# Changing a nanobody against a DUF2442 protein

The starting design is a nanobody that rests its CDR2 and CDR3 loops on a DUF2442 domain-containing protein from Pseudomonadota. All structures and binding outcomes here are computed, not measured.

Target sequence: MYWDVKVVKPLSDYRIYVEVEDGRKGVFDMKPYLDRGIFRELKDVHYFNQVGIVFGAVTWPNEQDIAPETLLEEMRPLESVAT

Starting nanobody: QVQLQESGGGLVQAGGSLRLSCAASGRGFIPPSMGWYRQAPGKERELVATISRKGLPFYADSVRGRFTIARDNAKNTVYLQMNSLNPEDTAVYYCNARVRDYSTRRAGYYWGQGTQVTVSS

Predicted starting complex, target first:
Amino acid sequence: MYWDVKVVKPLSDYRIYVEVEDGRKGVFDMKPYLDRGIFRELKDVHYFNQVGIVFGAVTWPNEQDIAPETLLEEMRPLESVAT
Amino acid sequence: QVQLQESGGGLVQAGGSLRLSCAASGRGFIPPSMGWYRQAPGKERELVATISRKGLPFYADSVRGRFTIARDNAKNTVYLQMNSLNPEDTAVYYCNARVRDYSTRRAGYYWGQGTQVTVSS
Repeated sequence: MYWDVKVVKPLSDYRIYVEVEDGRKGVFDMKPYLDRGIFRELKDVHYFNQVGIVFGAVTWPNEQDIAPETLLEEMRPLESVAT
Repeated sequence: QVQLQESGGGLVQAGGSLRLSCAASGRGFIPPSMGWYRQAPGKERELVATISRKGLPFYADSVRGRFTIARDNAKNTVYLQMNSLNPEDTAVYYCNARVRDYSTRRAGYYWGQGTQVTVSS
């Protein structure tokens, strides 16, 4: 089973919207991680907004990444709401 | 192809500690994101901890503060230090690796065979 991310969008307040290939959608809050090593760079909102997808994982340009399994475990699900 | 070798499971009394290891190998190997899952009898497999390629750790609420995940990229090995174990931690623990597959531009997912952890009261 593959939990690759197919859509990521930056939101306000250091959150990201994600859609997984299996159809699950949610919002993940990056604030708890902004003080950890290379993830400190994400505090710059301009840089935070450059979030993308590399090999199915949420990834910022300097290779800060989140495993899709972690996103699924911790994100706040958005059931039938169009986003 | 990636191969995962788990070790470190066993029998321990409640309150005790164990350290699990998972070594990853494969030709042309790029360090993966790795994690630990567990499955107790009659339950679904559940996430215990993950660590991303660049070292971002995550822990399930049931183990936060007691378990620590760490990686040694030189050895392509991930460790799960389990402290303050209780009987509810009894399960088969599985190592997982999520590896970039450059031919498909997607992830490949690899699992170990599992290692039994048994916590007696």

Residues are numbered sequentially along each chain, without an antibody numbering scheme. CDR2 lies across the target's Glu63–Asp65 loop and the helical residues Tyr33, Phe39, Thr70 and Glu74. CDR3 covers the target's Phe55 and N-terminus, including Asp4.

Each step changes the binder and is compared with the baseline, the best design so far, which begins as this one.

## Step 1: Lys54Phe and Arg100Tyr

If the binder carried phenylalanine in place of Lys54 and tyrosine in place of Arg100, would binding strengthen?

Prediction: No, it would weaken.

In the baseline, Lys54 touches target Ile38 and forms a salt bridge with Glu63, while Arg100 rests on target Phe55. Both positive charges go, but the variant has no reliable pose to show which change matters. Neither is kept.

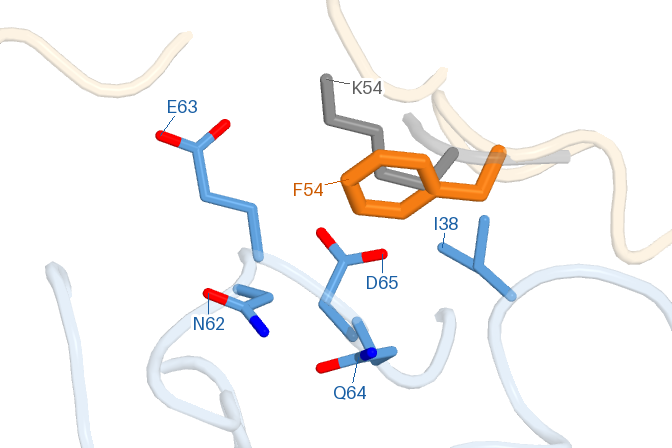
Lys54Phe near target Ile38, Glu63 and Asp65, with the old side chain gray, the new one orange and target residues blue. These views use one predicted model apiece and draw its polar contacts as dashes; some don't hold up in repeat predictions, and the text doesn't count them.

## Step 2: Leu56Phe

Would phenylalanine in place of Leu56 help or hurt the interaction?

Prediction: Hurt.

Leu56, in CDR2, nestles against target Tyr33 and Phe39. A rigid ring may be too bulky there, though the variant's placement is uncertain. Leucine stays.

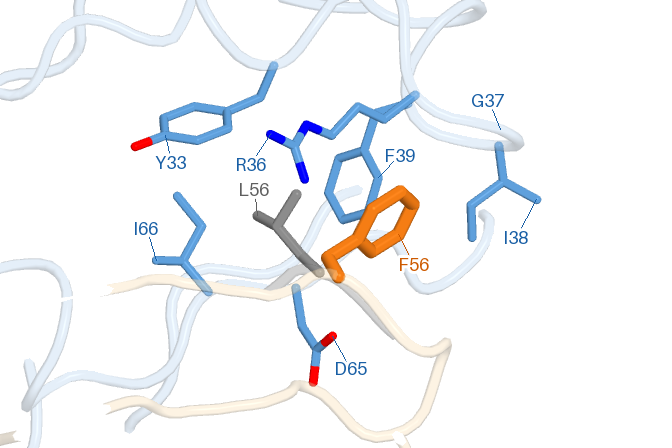
Leu56Phe, laid onto the baseline pose, near target Tyr33, Phe39 and Ile66.

## Step 3: Lys54Phe and Ala107Pro

Assume phenylalanine in place of Lys54 and proline in place of Ala107. Does binding drop?

Prediction: Yes, it drops.

Ala107, in CDR3, only grazes target Tyr2, Asp4 and Phe55. Proline restricts the backbone, and phenylalanine cannot form Lys54's salt bridge. Without a dependable pose, these effects cannot be separated, and the baseline stands.

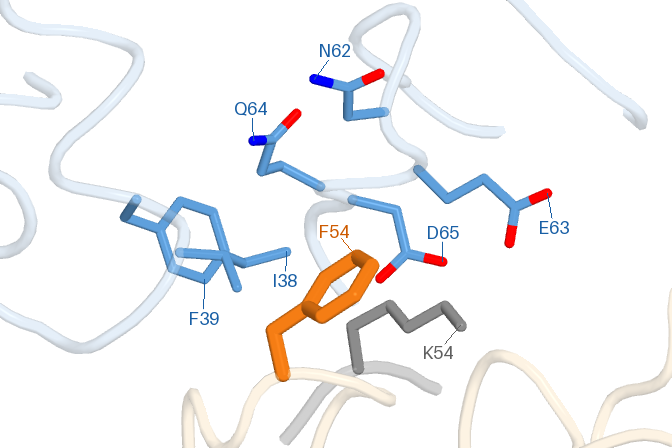
Lys54Phe near target Ile38, Glu63 and Asp65.

## Step 4: Lys54Arg and Leu56Phe

With arginine in place of Lys54 and phenylalanine in place of Leu56, is binding tighter or looser?

Prediction: Looser.

Arginine preserves the charge facing target Glu63, yet no convincing complex emerges. Phe56 already loses on its own, so this says little about arginine. Both are dropped.

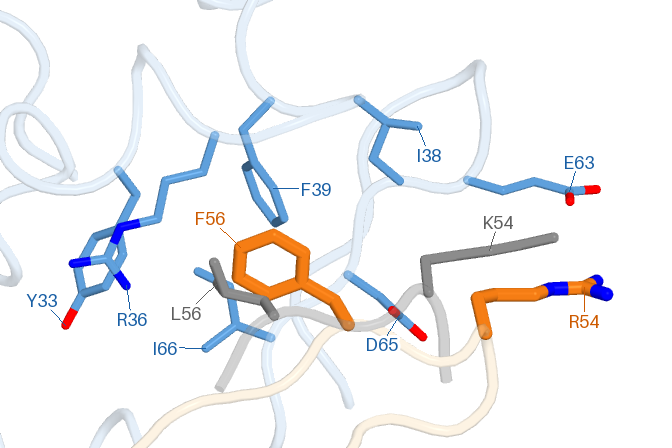
Lys54Arg and Leu56Phe near target Tyr33, Phe39 and Glu63.

## Step 5: Phe58His

Would histidine in place of Phe58 be a gain or a loss for binding?

Prediction: A loss.

Phe58, in CDR2, lies against Thr70 and Glu74 on a target helix. The smaller, more polar histidine may cover that surface less well, although its pose is unresolved. The baseline holds.

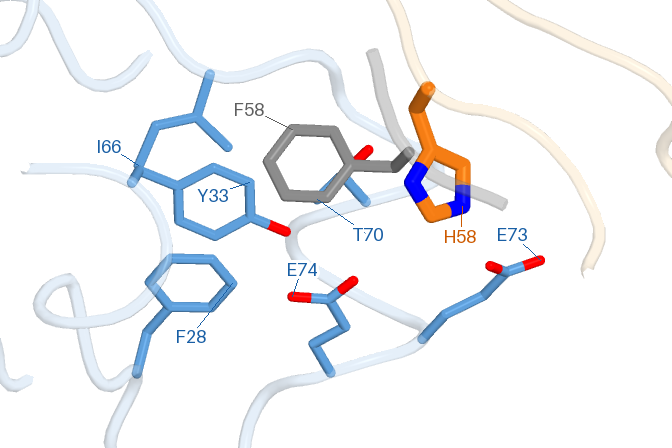
Phe58His near target Thr70, Glu73 and Glu74.

## Step 6: Ser33Phe and Arg98Glu

How do phenylalanine in place of Ser33 and glutamate in place of Arg98 change binding?

Prediction: They erode it.

Arg98, in CDR3, pairs with target Asp4, hydrogen-bonds to the backbone of Phe55 and Gly56, and touches Pro68. Glutamate would probably repel Asp4. The binder's Ser33, in CDR1, only brushes target Ala67, and a ring might crowd it. With no trustworthy pose, either could be responsible; neither is kept.

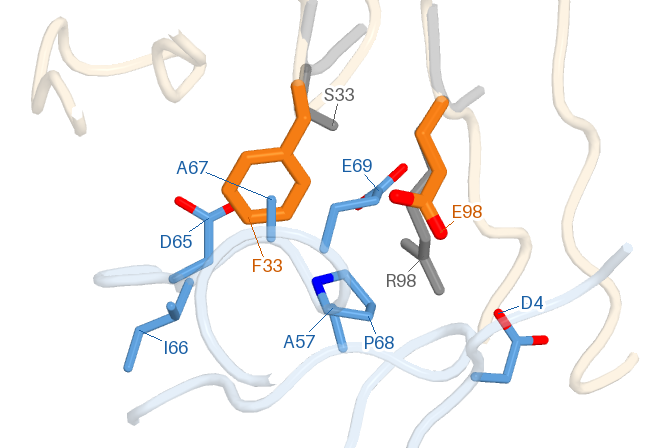
Arg98Glu and Ser33Phe, laid onto the baseline pose, near target Asp4, Ala67 and Pro68.

## Step 7: Phe58Leu

If the binder carried leucine in place of Phe58, would binding strengthen?

Prediction: No, it would weaken.

Leucine is hydrophobic but lacks the flat face that meets target Thr70 and Glu74. Its placement is unreliable, but together with histidine it suggests that shrinking this side chain is costly. Phenylalanine stays.

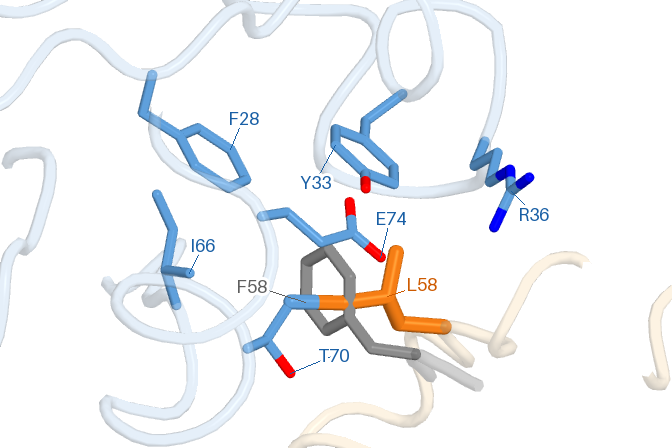
Phe58Leu near target Tyr33, Thr70 and Glu74.

## Step 8: Lys54His and Arg100Tyr

Would histidine in place of Lys54, with tyrosine in place of Arg100, help or hurt?

Prediction: Hurt.

Histidine is shorter than lysine and mostly neutral, an unlikely salt-bridge partner for target Glu63. Tyrosine again replaces the arginine on target Phe55. No clear pose separates their effects, and both are discarded.

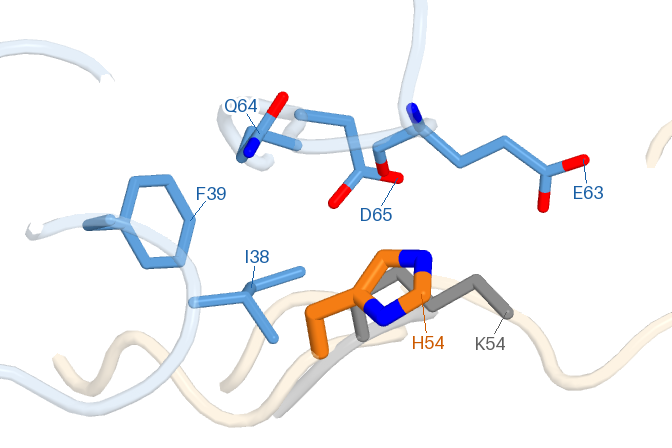
Lys54His near target Ile38, Glu63 and Asp65.

## Step 9: Asp101Thr

Assume threonine in place of Asp101. Does binding drop?

Prediction: Yes, it drops.

Asp101 has only a glancing contact with target Phe55, so contacts do not explain the loss of a credible pose. It may help shape CDR3, and it stays.

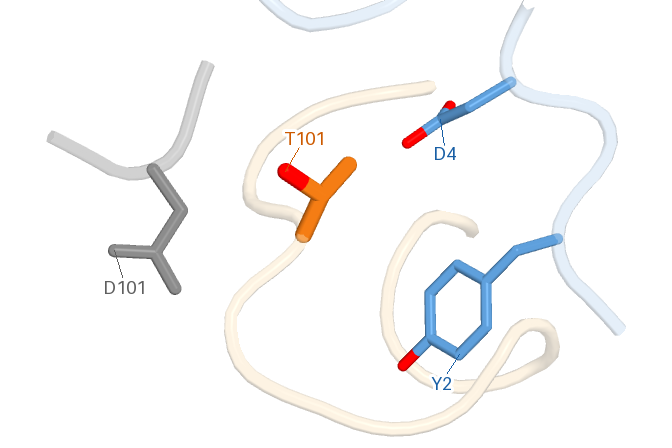
Asp101Thr, laid onto the baseline pose, with target Tyr2 and Asp4.

## Step 10: Arg100Tyr and Arg106Lys

With tyrosine in place of Arg100 and lysine in place of Arg106, is binding tighter or looser?

Prediction: Looser.

Arg106 forms salt bridges with target Asp4 and Glu21. Lysine keeps the charge but lacks arginine's broad, forked tip. The pose is uncertain and Tyr100 is a second variable, so the cause remains open. The baseline is unchanged.

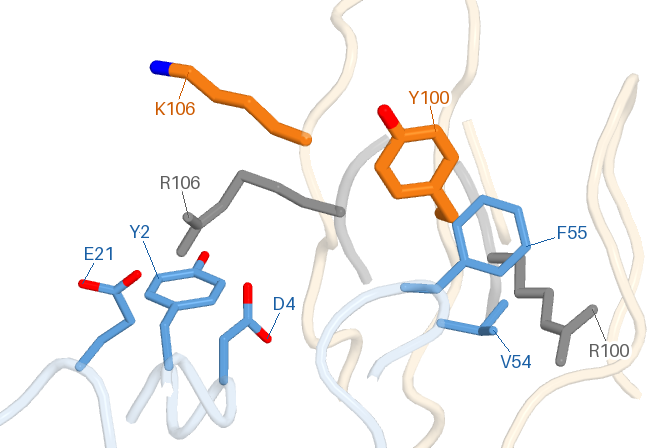
Arg100Tyr and Arg106Lys near target Asp4, Glu21 and Phe55.

## Step 11: Ser33Tyr

Would tyrosine in place of Ser33 be a gain or a loss?

Prediction: A loss.

Like the earlier phenylalanine, tyrosine puts a large ring where serine just reaches target Ala67. Crowding is plausible, though no firm pose confirms it. Serine stays.

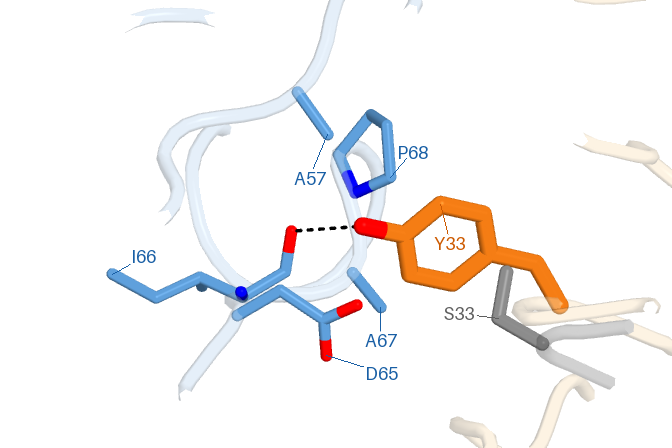
Ser33Tyr near target Asp65, Ala67 and Pro68.

## Step 12: Tyr109Ala

How does alanine in place of Tyr109 change binding?

Prediction: It erodes it.

Tyr109, in CDR3, leans on target Tyr2 and Trp3 and hydrogen-bonds to Asp4. Alanine has neither ring nor hydroxyl, which probably explains why the model cannot place this variant reliably. Tyrosine stays.

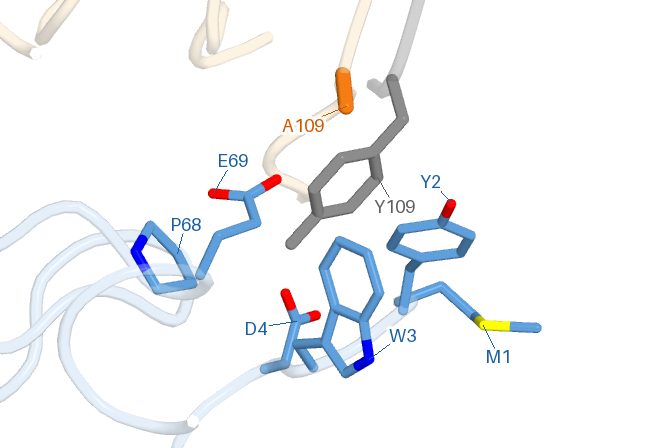
Tyr109Ala near target Tyr2, Trp3 and Asp4.

## Step 13: Arg105Asp and Tyr109Gly

If the binder carried aspartate in place of Arg105 and glycine in place of Tyr109, would binding strengthen?

Prediction: No, it would weaken.

Glycine removes the ring again, while aspartate replaces an arginine resting on target Phe55 and adds negative charge against an acidic target. No dependable complex results. Losing tyrosine could suffice, and neither change is kept.

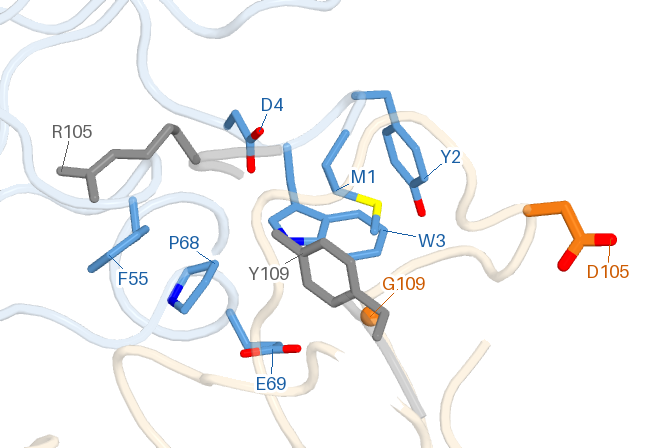
Tyr109Gly and Arg105Asp near target Trp3, Asp4 and Phe55.

## Step 14: Phe58Trp and Ala107Pro

Would tryptophan in place of Phe58, with proline in place of Ala107, help or hurt?

Prediction: Help.

Trp58 keeps the contacts with target Thr70 and Glu74, extends to Glu73 and hydrogen-bonds to Glu74. A broad ring with an NH donor seems suited to this acidic helix. Pro107 makes no lasting target contact but may stiffen CDR3, so the credit cannot be divided here.

The binder's Ser52 gains packing against target Ile66 and Ala67, and Lys54 gains a backbone hydrogen bond to Asp65, while Thr50 loses its bond to Thr70. Both changes enter the baseline.

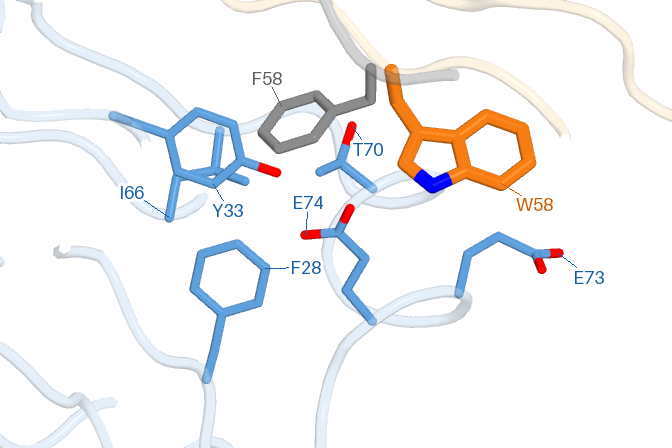
Phe58Trp near target Thr70, Glu73 and Glu74.

## Step 15: Lys54Phe

Assume phenylalanine in place of Lys54 on this baseline. Does binding drop?

Prediction: No, it rises.

Phe54 still packs against target Glu63 and Asp65 and keeps the backbone bond to Asp65, but gives up Ile38 and the salt bridge. The binder's Arg53 also loses its salt bridge to Glu63 and, with Pro32, now meets target Phe55. Minor contacts from the binder's Ser33 and Ser52 disappear. Added packing apparently outweighs the lost charge pairs, and Phe54 joins the baseline.

This design differs from the losing one in step 3 only by Trp58, so tryptophan makes the difference in that setting.

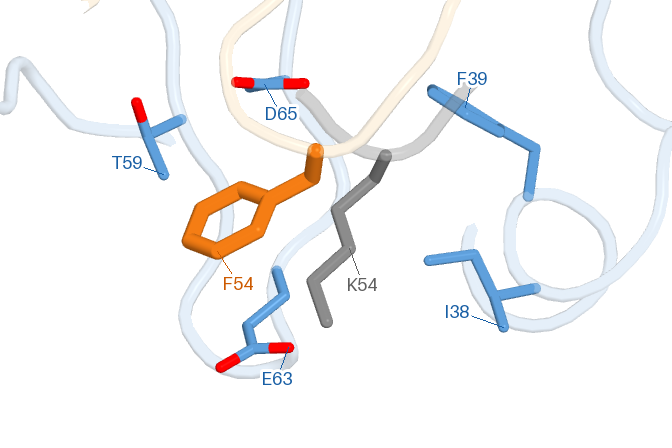
Lys54Phe near target Ile38, Glu63 and Asp65.

## Step 16: Pro32Leu and Arg100Tyr

With leucine in place of Pro32 and tyrosine in place of Arg100, is binding tighter or looser?

Prediction: Much tighter.

In this baseline Arg100 forms a salt bridge with target Asp4. Tyr100 instead packs against target Phe55, which Leu32 in CDR1 touches as proline did and Ile30 now reaches too. The binder's Pro107 gains contact with Asp4, and Tyr109 bonds to Asp4's backbone.

Surrounding Phe55 with nonpolar surface plausibly drives the large gain, though neither change is tested alone. Both enter the baseline.

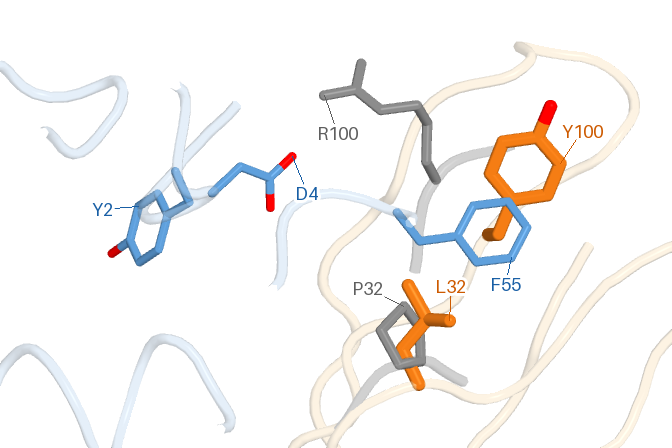
Arg100Tyr and Pro32Leu near target Tyr2, Asp4 and Phe55.

## Step 17: Phe54Met and Tyr109Glu

Would methionine in place of Phe54, with glutamate in place of Tyr109, be a gain or a loss?

Prediction: A loss.

Met54 keeps phenylalanine's contacts and adds target Ile38. Glu109 touches only target Trp3, losing tyrosine's packing on Met1 and Tyr2 and its hydrogen bonds to Trp3 and Asp4. The binder's Ile30 and Arg53 leave Phe55, and Pro107 leaves Asp4, despite small gains at Ser52 and Pro57. Glutamate is the likelier cause, though it is not isolated. Neither is kept.

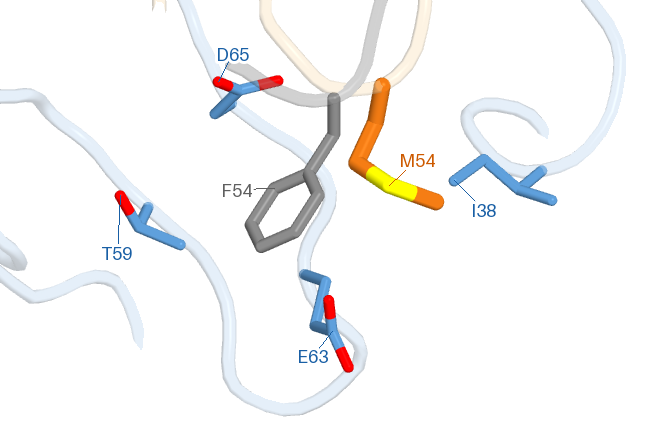
Phe54Met near target Ile38, Glu63 and Asp65.

## What the predictions favor

The best design comes from step 16 and carries Leu32, Phe54, Trp58, Tyr100 and Pro107. It is predicted to bind far better than the start, with a confidently modelled interface.

Final nanobody: QVQLQESGGGLVQAGGSLRLSCAASGRGFIPLSMGWYRQAPGKERELVATISRFGLPWYADSVRGRFTIARDNAKNTVYLQMNSLNPEDTAVYYCNARVYDYSTRRPGYYWGQGTQVTVSS

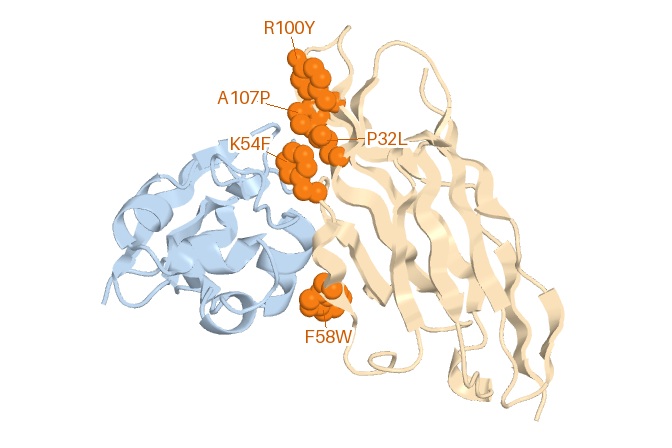
The final complex, with the target pale blue, the binder pale orange and the changed side chains as orange spheres.

The predictions favor nonpolar and aromatic side chains around target Phe55, supplied by the binder's Ile30, Leu32 and Tyr100. At the target's N-terminus they favor Tyr109, which both packs and hydrogen-bonds, and Arg98 paired with Asp4. In CDR2, they favor the large, hydrogen-bonding Trp58 on the Thr70–Glu74 helix, the compact Leu56 against target Tyr33 and Phe39, and Ser52 and Phe54 along Asp65.

They disfavor rings at binder positions 33 and 56, smaller side chains at 58, removal of Tyr109 and threonine at 101. Every variant adding an acidic residue to CDR3 also loses, though always alongside another change. Context matters: Phe54, Tyr100 and Pro107 all appear in losing pairs on the starting design, so a failed pair does not rule out its members.